The binder covered a surface built from several strands and the loops beside them, where small alanines and glycines lay among larger nonpolar side chains and a scattering of charges. That surface belonged to our target, a DUF2283 domain-containing protein from a Solirubrobacterales bacterium. All the structures and binding outcomes here were computed, and none was measured.

The target had this sequence: MSVTVADIEFAQHHYDDRGDVLYLSVDGYDGHAPSPHADATPEGHGIEWDDKWRVIAMTLVNFKWLIERDGELRITWPDGHVTRDEPFRVLAAAA

Our starting point was this 64-residue minibinder: SPPYLLDIRASGLEDEEVLKEVKEAIEEFKKKVLEEYPDARFKIFVGKHGDKLRILVVAPRRRR

Modelled complex:
């Protein structure tokens, strides 16, 4: 099942229940290679881009905890845009 | 076992003692992870939002 965030389709997702972290990645992502660009959001999430500034991965920290607290997961992008994604509730329930 | 994640929220970045404490926390975290998992790799995410700094240091678990 793919996950779409801000019109970006992530072909892969993996939930690490020890840390409450959801990892999202595009098809072909290599998690062992360094990403050209990485940034932390104010909410404490990680975003990775390729060398053409396309999003290739996300690291969503405190994933279930934030959804339980807020009813949604908010992501503030570097341009200031905020996404609020309901599909994360489905992923949290399945995890 | 605890997750391999360090999440630092800091403000007052002009304070040299704050910067020193952040740097030391990151190095101590890396040292502790490497003691348990000597081939661990780390991803570092840094964001500055006004005078607030958010740092995530992540050592994702290896695929099995």
């Amino acid at each position: 099942m793919s996950v779409t965030v801000a019109d970006i389709e992530f072909a892969q997702h993996h939930y690490d229940d020890r840390g409450d972290v959801l990892y999202l990645s595009v098809d072909g992502y290599d998690g062992h290679a360094p990403s050209p660009h990485a940034d932390a959001t104010p909410e404490g999430h990680g975003i990775e881009w390729d060398d053409k500034w396309r999003v290739i991965a996300m690291t969503l920290v405190n994933f279930k905890w934030l959804i339980e607290r807020d009813g949604e997961l908010r992501i503030t992008w570097p341009d200031g845009h905020v996404t609020r994604d309901e599909p994360f509730r489905v992923l949290a329930a399945a995890a | 076992s605890p997750p391999y994640l360090l999440d630092i929220r800091a403000s007052g970045l002009e304070d040299e003692e704050v910067l020193k404490e952040v740097k030391e926390a990151i190095e101590e975290f890396k040292k502790k992870v490497l003691e348990e998992y000597p081939d661990a790799r780390f991803k570092i995410f840094v964001g500055k939002h006004g005078d607030k700094l958010r740092i995530l240091v992540v050592a994702p678990r290896r695929r099995r």

Each step introduced one or two mutations into the working design, meaning the best binder up to that point.

For predicted binding to the target, the opening pair, L5W and R41Q, was very harmful. The binder's Leu5, on its first strand, had only grazed target Val61, while its loop residue Arg41 had hydrogen-bonded to the backbone of target His32. The variant could not be placed reliably on the target. A bulky tryptophan or the loss of arginine could have been responsible, and we kept neither change.

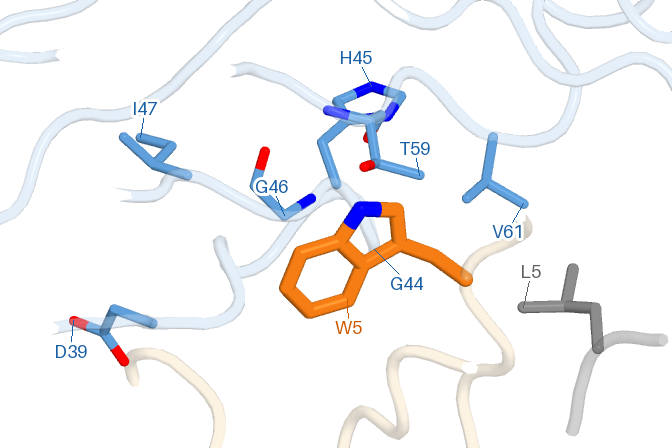
L5W is laid onto the earlier pose, with the old side chain gray, the new one orange, and target residues including Thr59 and Val61 blue. Here and below, any dashes link polar atoms that lie close in one sampled model; some don't hold up in repeat predictions, and the text doesn't count them.

Introduced into the binder, K43R and L56I gave a predicted affinity that was severely compromised. Lys43, on the second strand, had made a hydrogen bond to target Tyr29 and a salt bridge to Glu48. Leu56, on the third, had rested against target Ala40, Gly44 and His45. No trustworthy complex emerged, although charge and hydrophobicity were preserved, so shape probably mattered at one or both sites.

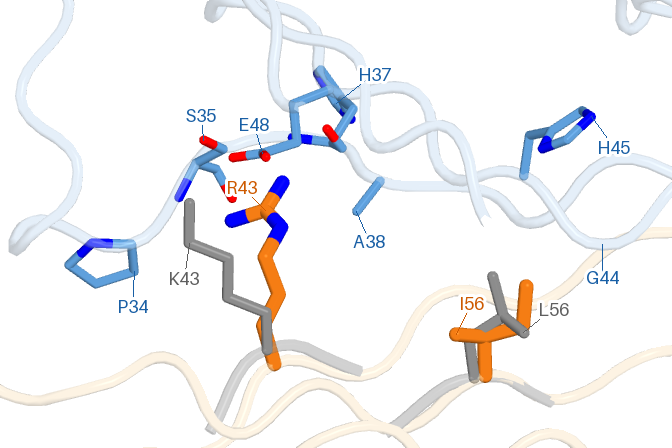
K43R and L56I are laid onto the earlier pose near target Gly44, His45 and Glu48.

In the next step, R54M lowered predicted binding. Arg54, on the binder's third strand, had touched target Ala40 and hydrogen-bonded to the backbone of Pro42. Methionine lay against Ala40 and Gly44 but could not donate that bond, which may explain the cost. We stayed with the starting sequence.

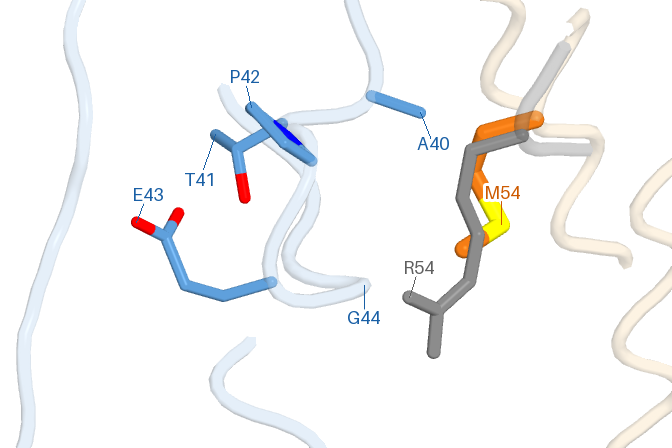
R54M is shown beside the target stretch from Ala40 to Gly44.

Two changes were then made to the binder, R54Y and R63K, and the predicted outcome was an improvement. Tyr54 gave up arginine's hydrogen bond and lay across target Ala40, Thr41 and Pro42. Binder Val46 gained a backbone-to-backbone hydrogen bond with target Ala38, and binder Arg9 reached the backbone of Pro42, although binder His49 lost its bond to Ala40. Loop position 63 made no lasting contact before or after, so the ring's broad face was the likelier cause. Both mutations entered the working design.

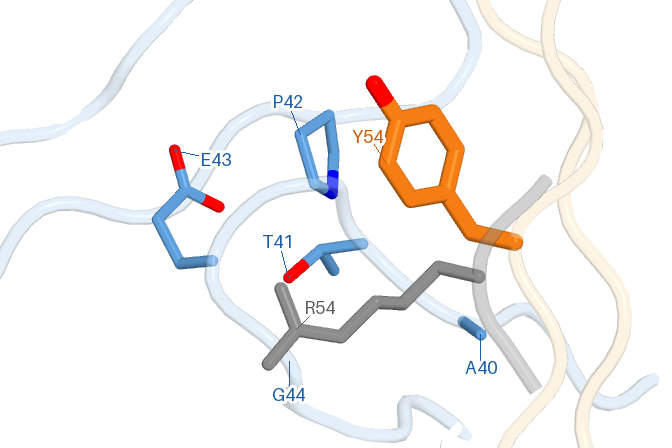
R54Y is shown with target Ala40, Thr41, Pro42 and their neighbours.

For modelled binding, H49D with Y54R was harmful. His49, on the binder's second strand, had touched target Pro42, Thr76 and Pro78, and the shorter aspartate kept only Pro42. Arg54 recovered its bond to the Pro42 backbone and met Gly44, but the ring's packing was gone. Either loss could have contributed, and the pair was discarded.

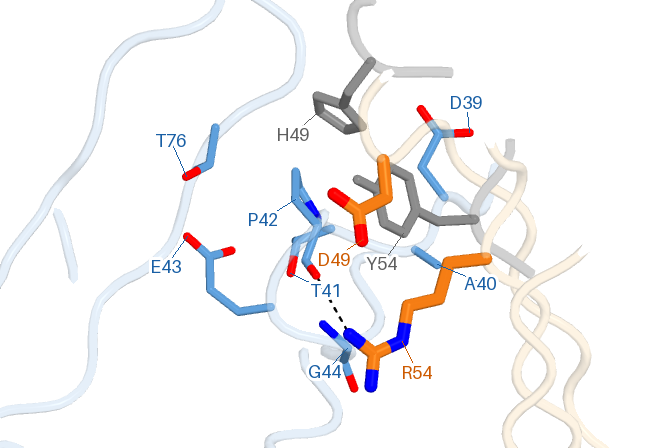
Y54R and H49D are shown with target residues including Ala40, Pro42 and Thr76.

Introduced alone, I55F left the expected affinity badly compromised. Ile55, on the binder's third strand, had merely brushed target Ala40, and with phenylalanine there was no dependable bound arrangement. So faint a contact explained little; perhaps the larger side chain disturbed the binder's own fold.

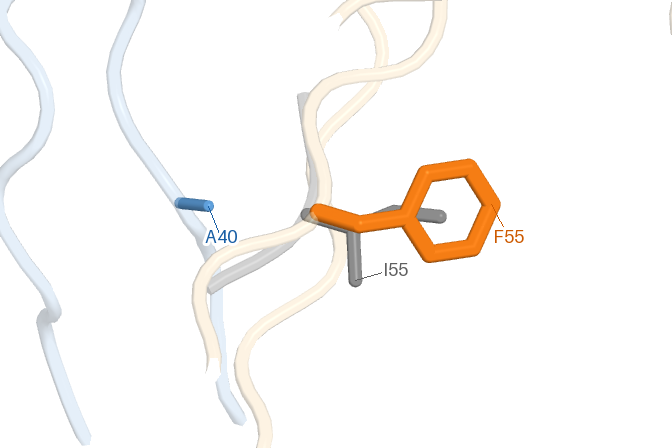
I55F is shown with target Ala40.

Next, Y37E and Y54M sharply lowered predicted binding. The binder's loop position 37 had no persistent target contact as either residue. Met54 only skimmed target Ala40, where tyrosine had covered Ala40 through Pro42, and the backbone bond from binder Val46 to target Ala38 disappeared. This echoed methionine's earlier showing, though Y37E may have added its own cost.

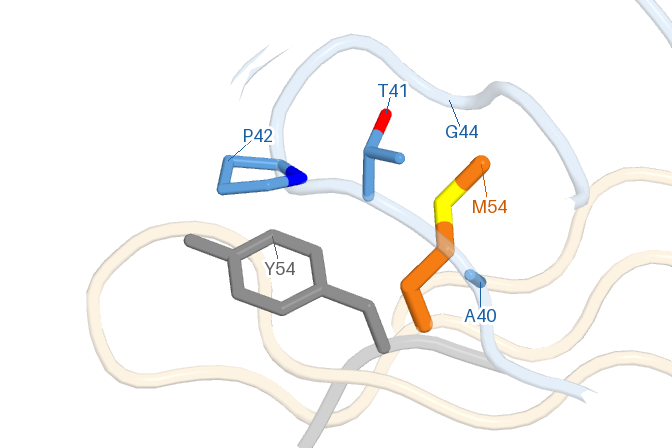
Y54M is shown with target Ala40, Thr41, Pro42 and Gly44.

The binder then received F45Y and L56Q, and the computed outcome was a steep decline. Phe45, on the second strand, had spread over target Ala38 to Ala40 and Gly46 to Glu48, while binder Leu56 now sat against target His45 and Val61. The variant found no convincing position. Both mutations added polar groups where nonpolar side chains had packed, and burying such groups without partners is generally costly.

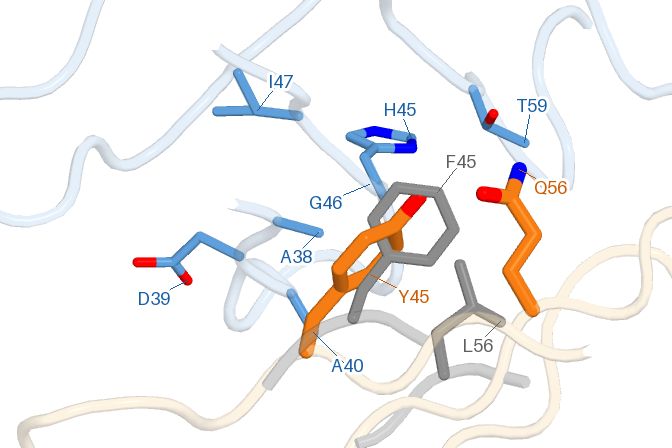
F45Y and L56Q are laid onto the earlier pose near target Ala38, Ala40, His45 and Gly46.

For predicted binding, L5H with L56E was very damaging. Both binder leucines had leaned on target Val61 in the working design, and their replacements left the complex uncertain. Histidine and a charged glutamate were plausibly poor company for a valine, though their effects could not be separated.

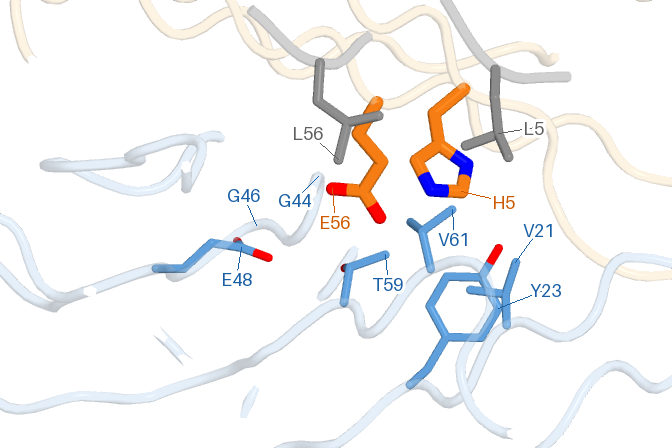
L56E and L5H are laid onto the earlier pose near target Thr59 and Val61.

Introduced together, V46W and R61N gave a greatly weakened predicted affinity. Binder Val46 had supplied the second strand's backbone bond to target Ala38. The loop residue Arg61 had formed a salt bridge with target Asp16 while lying against the similarly charged Arg18. No reliable placement remained. Tryptophan might have distorted the strand, and asparagine lacked the charge for that salt bridge.

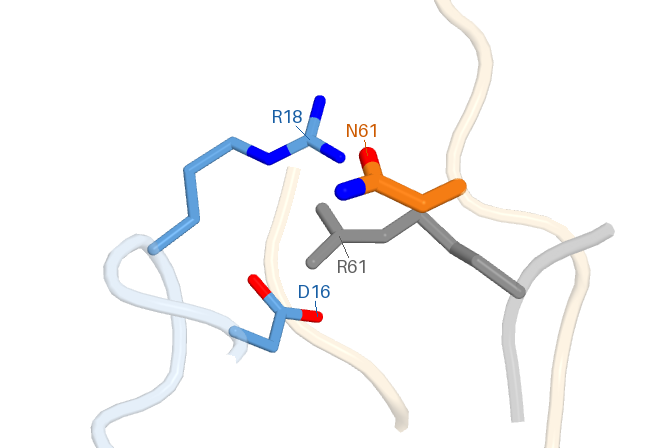
R61N is laid onto the earlier pose beside target Asp16 and Arg18.

In the following step, F45Y and L56E lowered modelled binding drastically. Binder Phe45 had covered the patch around target Gly46, and Leu56 had met target His45 and Val61, but the new contacts could not be assigned with confidence. Glutamate did not rescue what had failed with glutamine, although the shared F45Y prevented us from blaming position 56 alone.

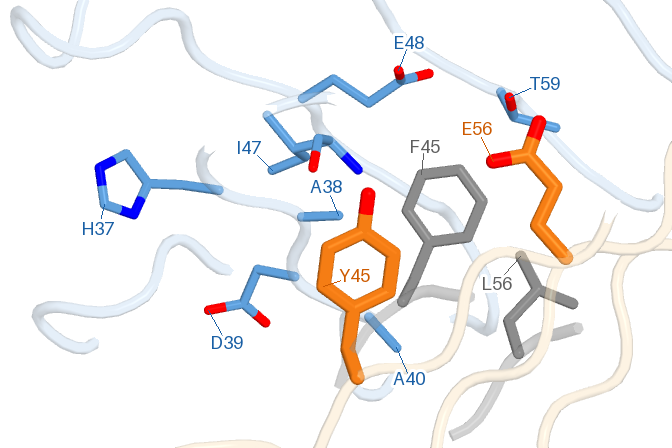
F45Y and L56E are laid onto the earlier pose near target Ala38, Ile47, Glu48 and Thr59.

Two changes were made to the binder's tail, R62L and K63P, and the outcome for predicted binding was an improvement. Neither position had held a steady contact, and both now lightly touched target Arg18. Binder Arg61 moved off that arginine, while binder Lys43 gained packing against target Gly31 and Glu48. Less crowding of positive charge, or a tail stiffened by proline, could have helped. We carried both forward.

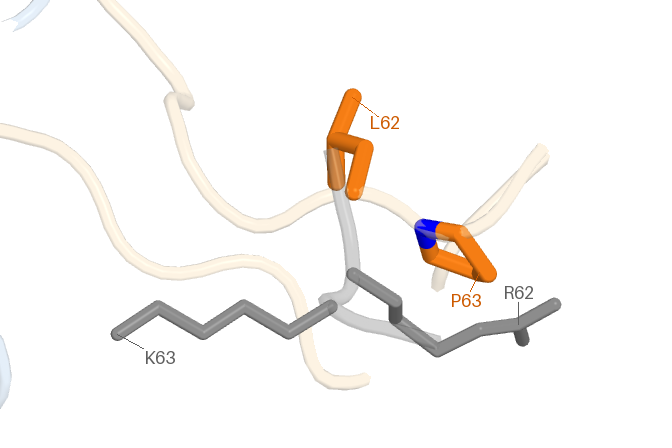
R62L and K63P are shown with no target residue close enough to be drawn.

For expected binding, F45W with L56R was highly detrimental. The binder's phenylalanine had spanned the target strands bearing Ala40 and Gly46, and its leucine had met His45 and Val61; the variant yielded no credible complex. A larger ring and a long, charged side chain may have been more than this closely packed region could accommodate.

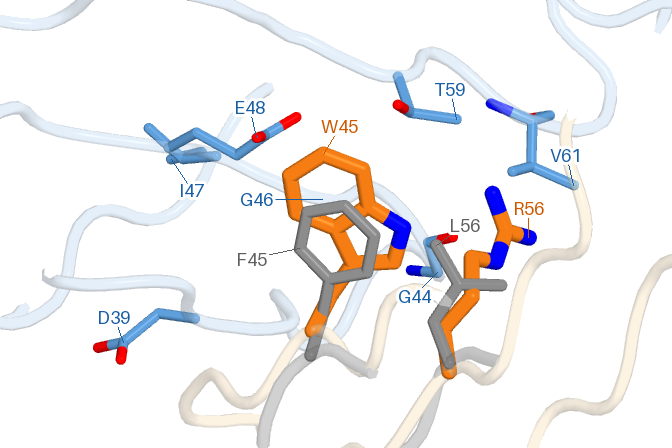
F45W and L56R are laid onto the earlier pose near target Gly46, Ile47, Thr59 and Val61.

Introduced into the working design, I55L and R64L compromised the predicted affinity. Position 55 still just brushed target Ala40. At the binder's tip, Arg64 had formed salt bridges with target Asp16 and Asp17, despite lying against Arg18, whereas leucine settled on target Tyr23. Losing those charge pairs seemed the simplest explanation, though an internal effect of I55L remained possible. Neither was kept.

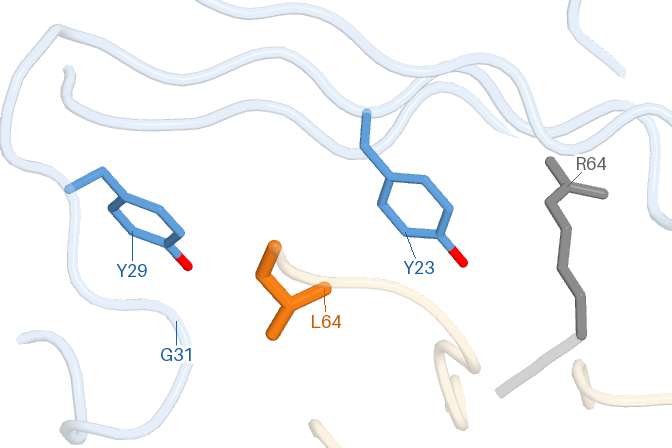
R64L is shown near target Tyr23, Tyr29 and Gly31, with the old binder laid onto the new pose.

On its own, R41M greatly lowered computed binding. The binder's Arg41 had by now only a glancing contact with target His32, and methionine actually packed against it more fully. Elsewhere, binder Lys43 lost its contacts with target Gly31 and its packing on Glu48, while binder His49 gained hydrogen bonds to target Asp39 and Ala40. The local contact did not explain the decline, but the wider changes suggested that the binder had shifted.

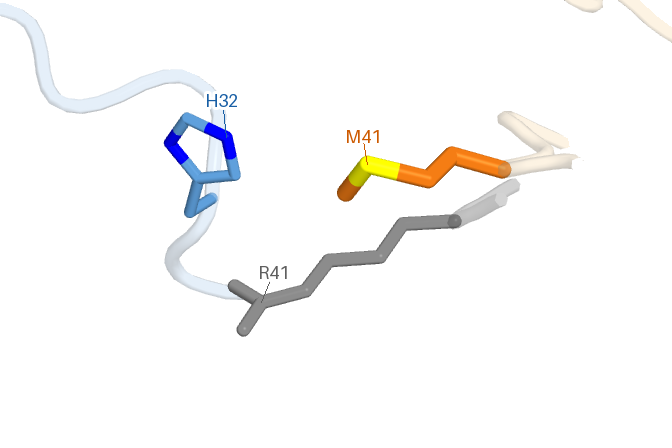
R41M is shown beside target His32.

The next changes were F45L and Y54R, and the predicted outcome was a large decline. Of the broad target patch under binder Phe45, leucine retained only Gly46. Binder Arg54 touched target Ala40 and bonded to the Pro42 backbone, without tyrosine's packing on Thr41 and Pro42. Removing both rings probably sacrificed too much contact surface.

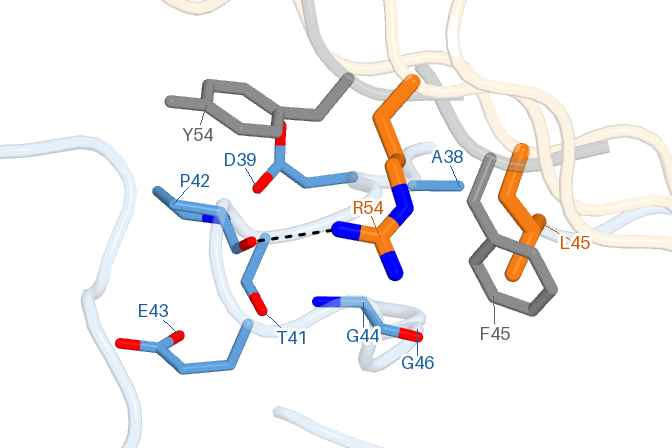
F45L and Y54R are shown with target residues including Ala38, Thr41, Pro42 and Gly46.

For predicted binding, E14S with P60L was essentially inconsequential. Both sat in binder loops, and position 14 had no stable target contact either way. Pro60 had rested on target Tyr23, whereas leucine grazed Gly31, and binder Arg61 gained a hydrogen bond to target His32. The loss and gain may have offset each other, and the working design stayed as it was.

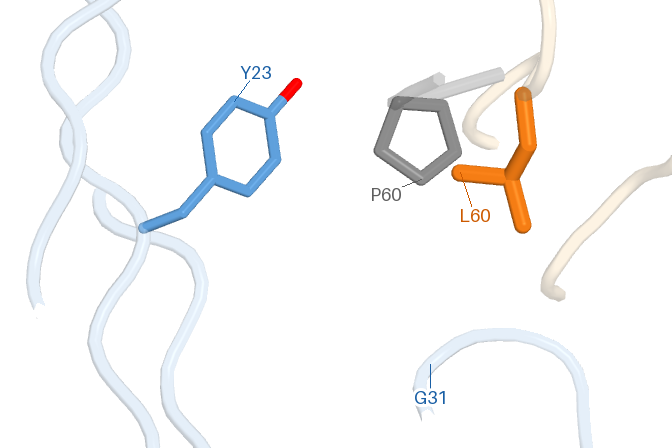
P60L is shown with target Tyr23 and Gly31.

Introduced into the binder's first strand, D7Q gave an improved predicted affinity. Aspartate had scarcely reached target Gly44, but glutamine hydrogen-bonded to its backbone. A longer, neutral side chain able to donate a hydrogen bond apparently suited this spot, even though binder Arg9 lost its bond to target Pro42 and binder Lys43 its packing on Glu48. We kept the mutation.

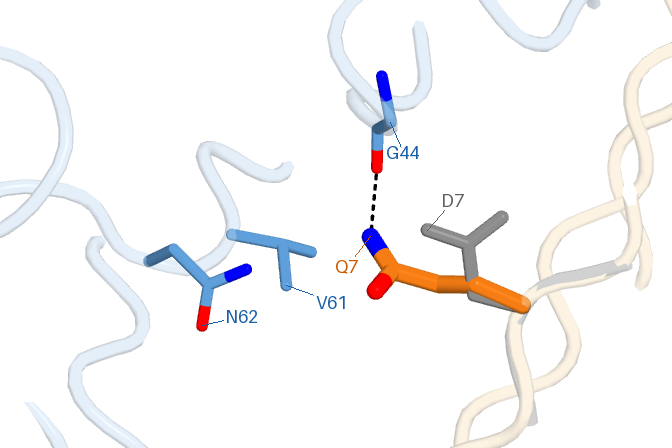
D7Q is shown with target Gly44, Val61 and Asn62.

Then Y54F kept predicted binding about steady. The binder's phenylalanine covered target Ala40, Thr41 and Pro42 just as tyrosine had, suggesting that the ring did the work and the hydroxyl added little. With no clear gain, tyrosine stayed.

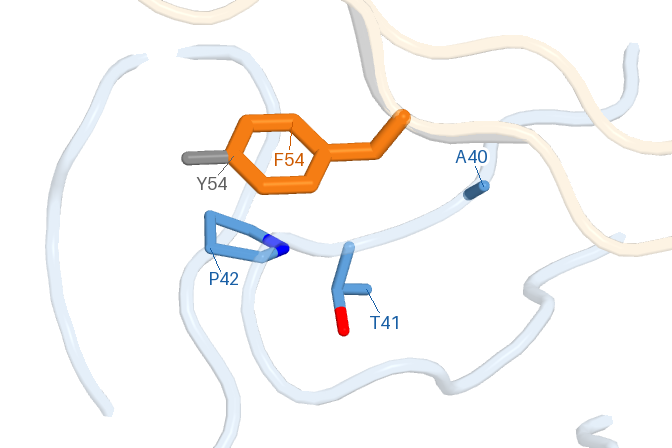
Y54F is shown with target Ala40, Thr41 and Pro42.

The best design therefore carried D7Q, R54Y, R62L and a proline at position 63, reached through R63K and then K63P. It was predicted to bind far better than the starting design, with a confidently modelled interface.

Its sequence was: SPPYLLQIRASGLEDEEVLKEVKEAIEEFKKKVLEEYPDARFKIFVGKHGDKLYILVVAPRLPR

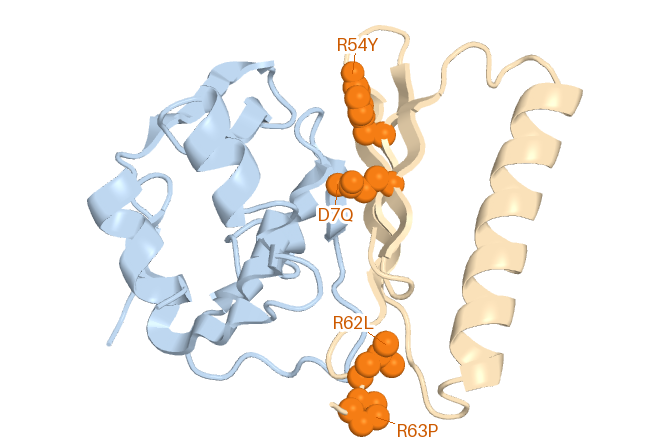
The whole final complex is shown with the target pale blue, the binder pale orange, and side chains that differ from the start as orange spheres.

So what did this target want from a binder? The predictions favored phenylalanine at binder position 45, across the target strands bearing Ala40 and Gly46, and tyrosine or phenylalanine at 54, over target Ala40 to Pro42. They favored keeping leucines at 5 and 56 against target Val61, although these two and Phe45 were only ever changed in paired mutations. Around that core, the preferred binder had Gln7 bonding to the backbone of target Gly44, and Lys43 meeting target Tyr29 and Glu48. Its tail carried less positive charge beside target Arg18, with Leu62 and Pro63 bonding to that residue through their backbones, while retaining Arg64 for target Asp16 and Asp17.

The predictions disfavored variants with polar or charged replacements for the core leucines, a different size or an added hydroxyl at 45, or no ring at 54. They also argued against methionine at 41 and phenylalanine at 55, where residues that had hardly touched the target still proved costly to replace.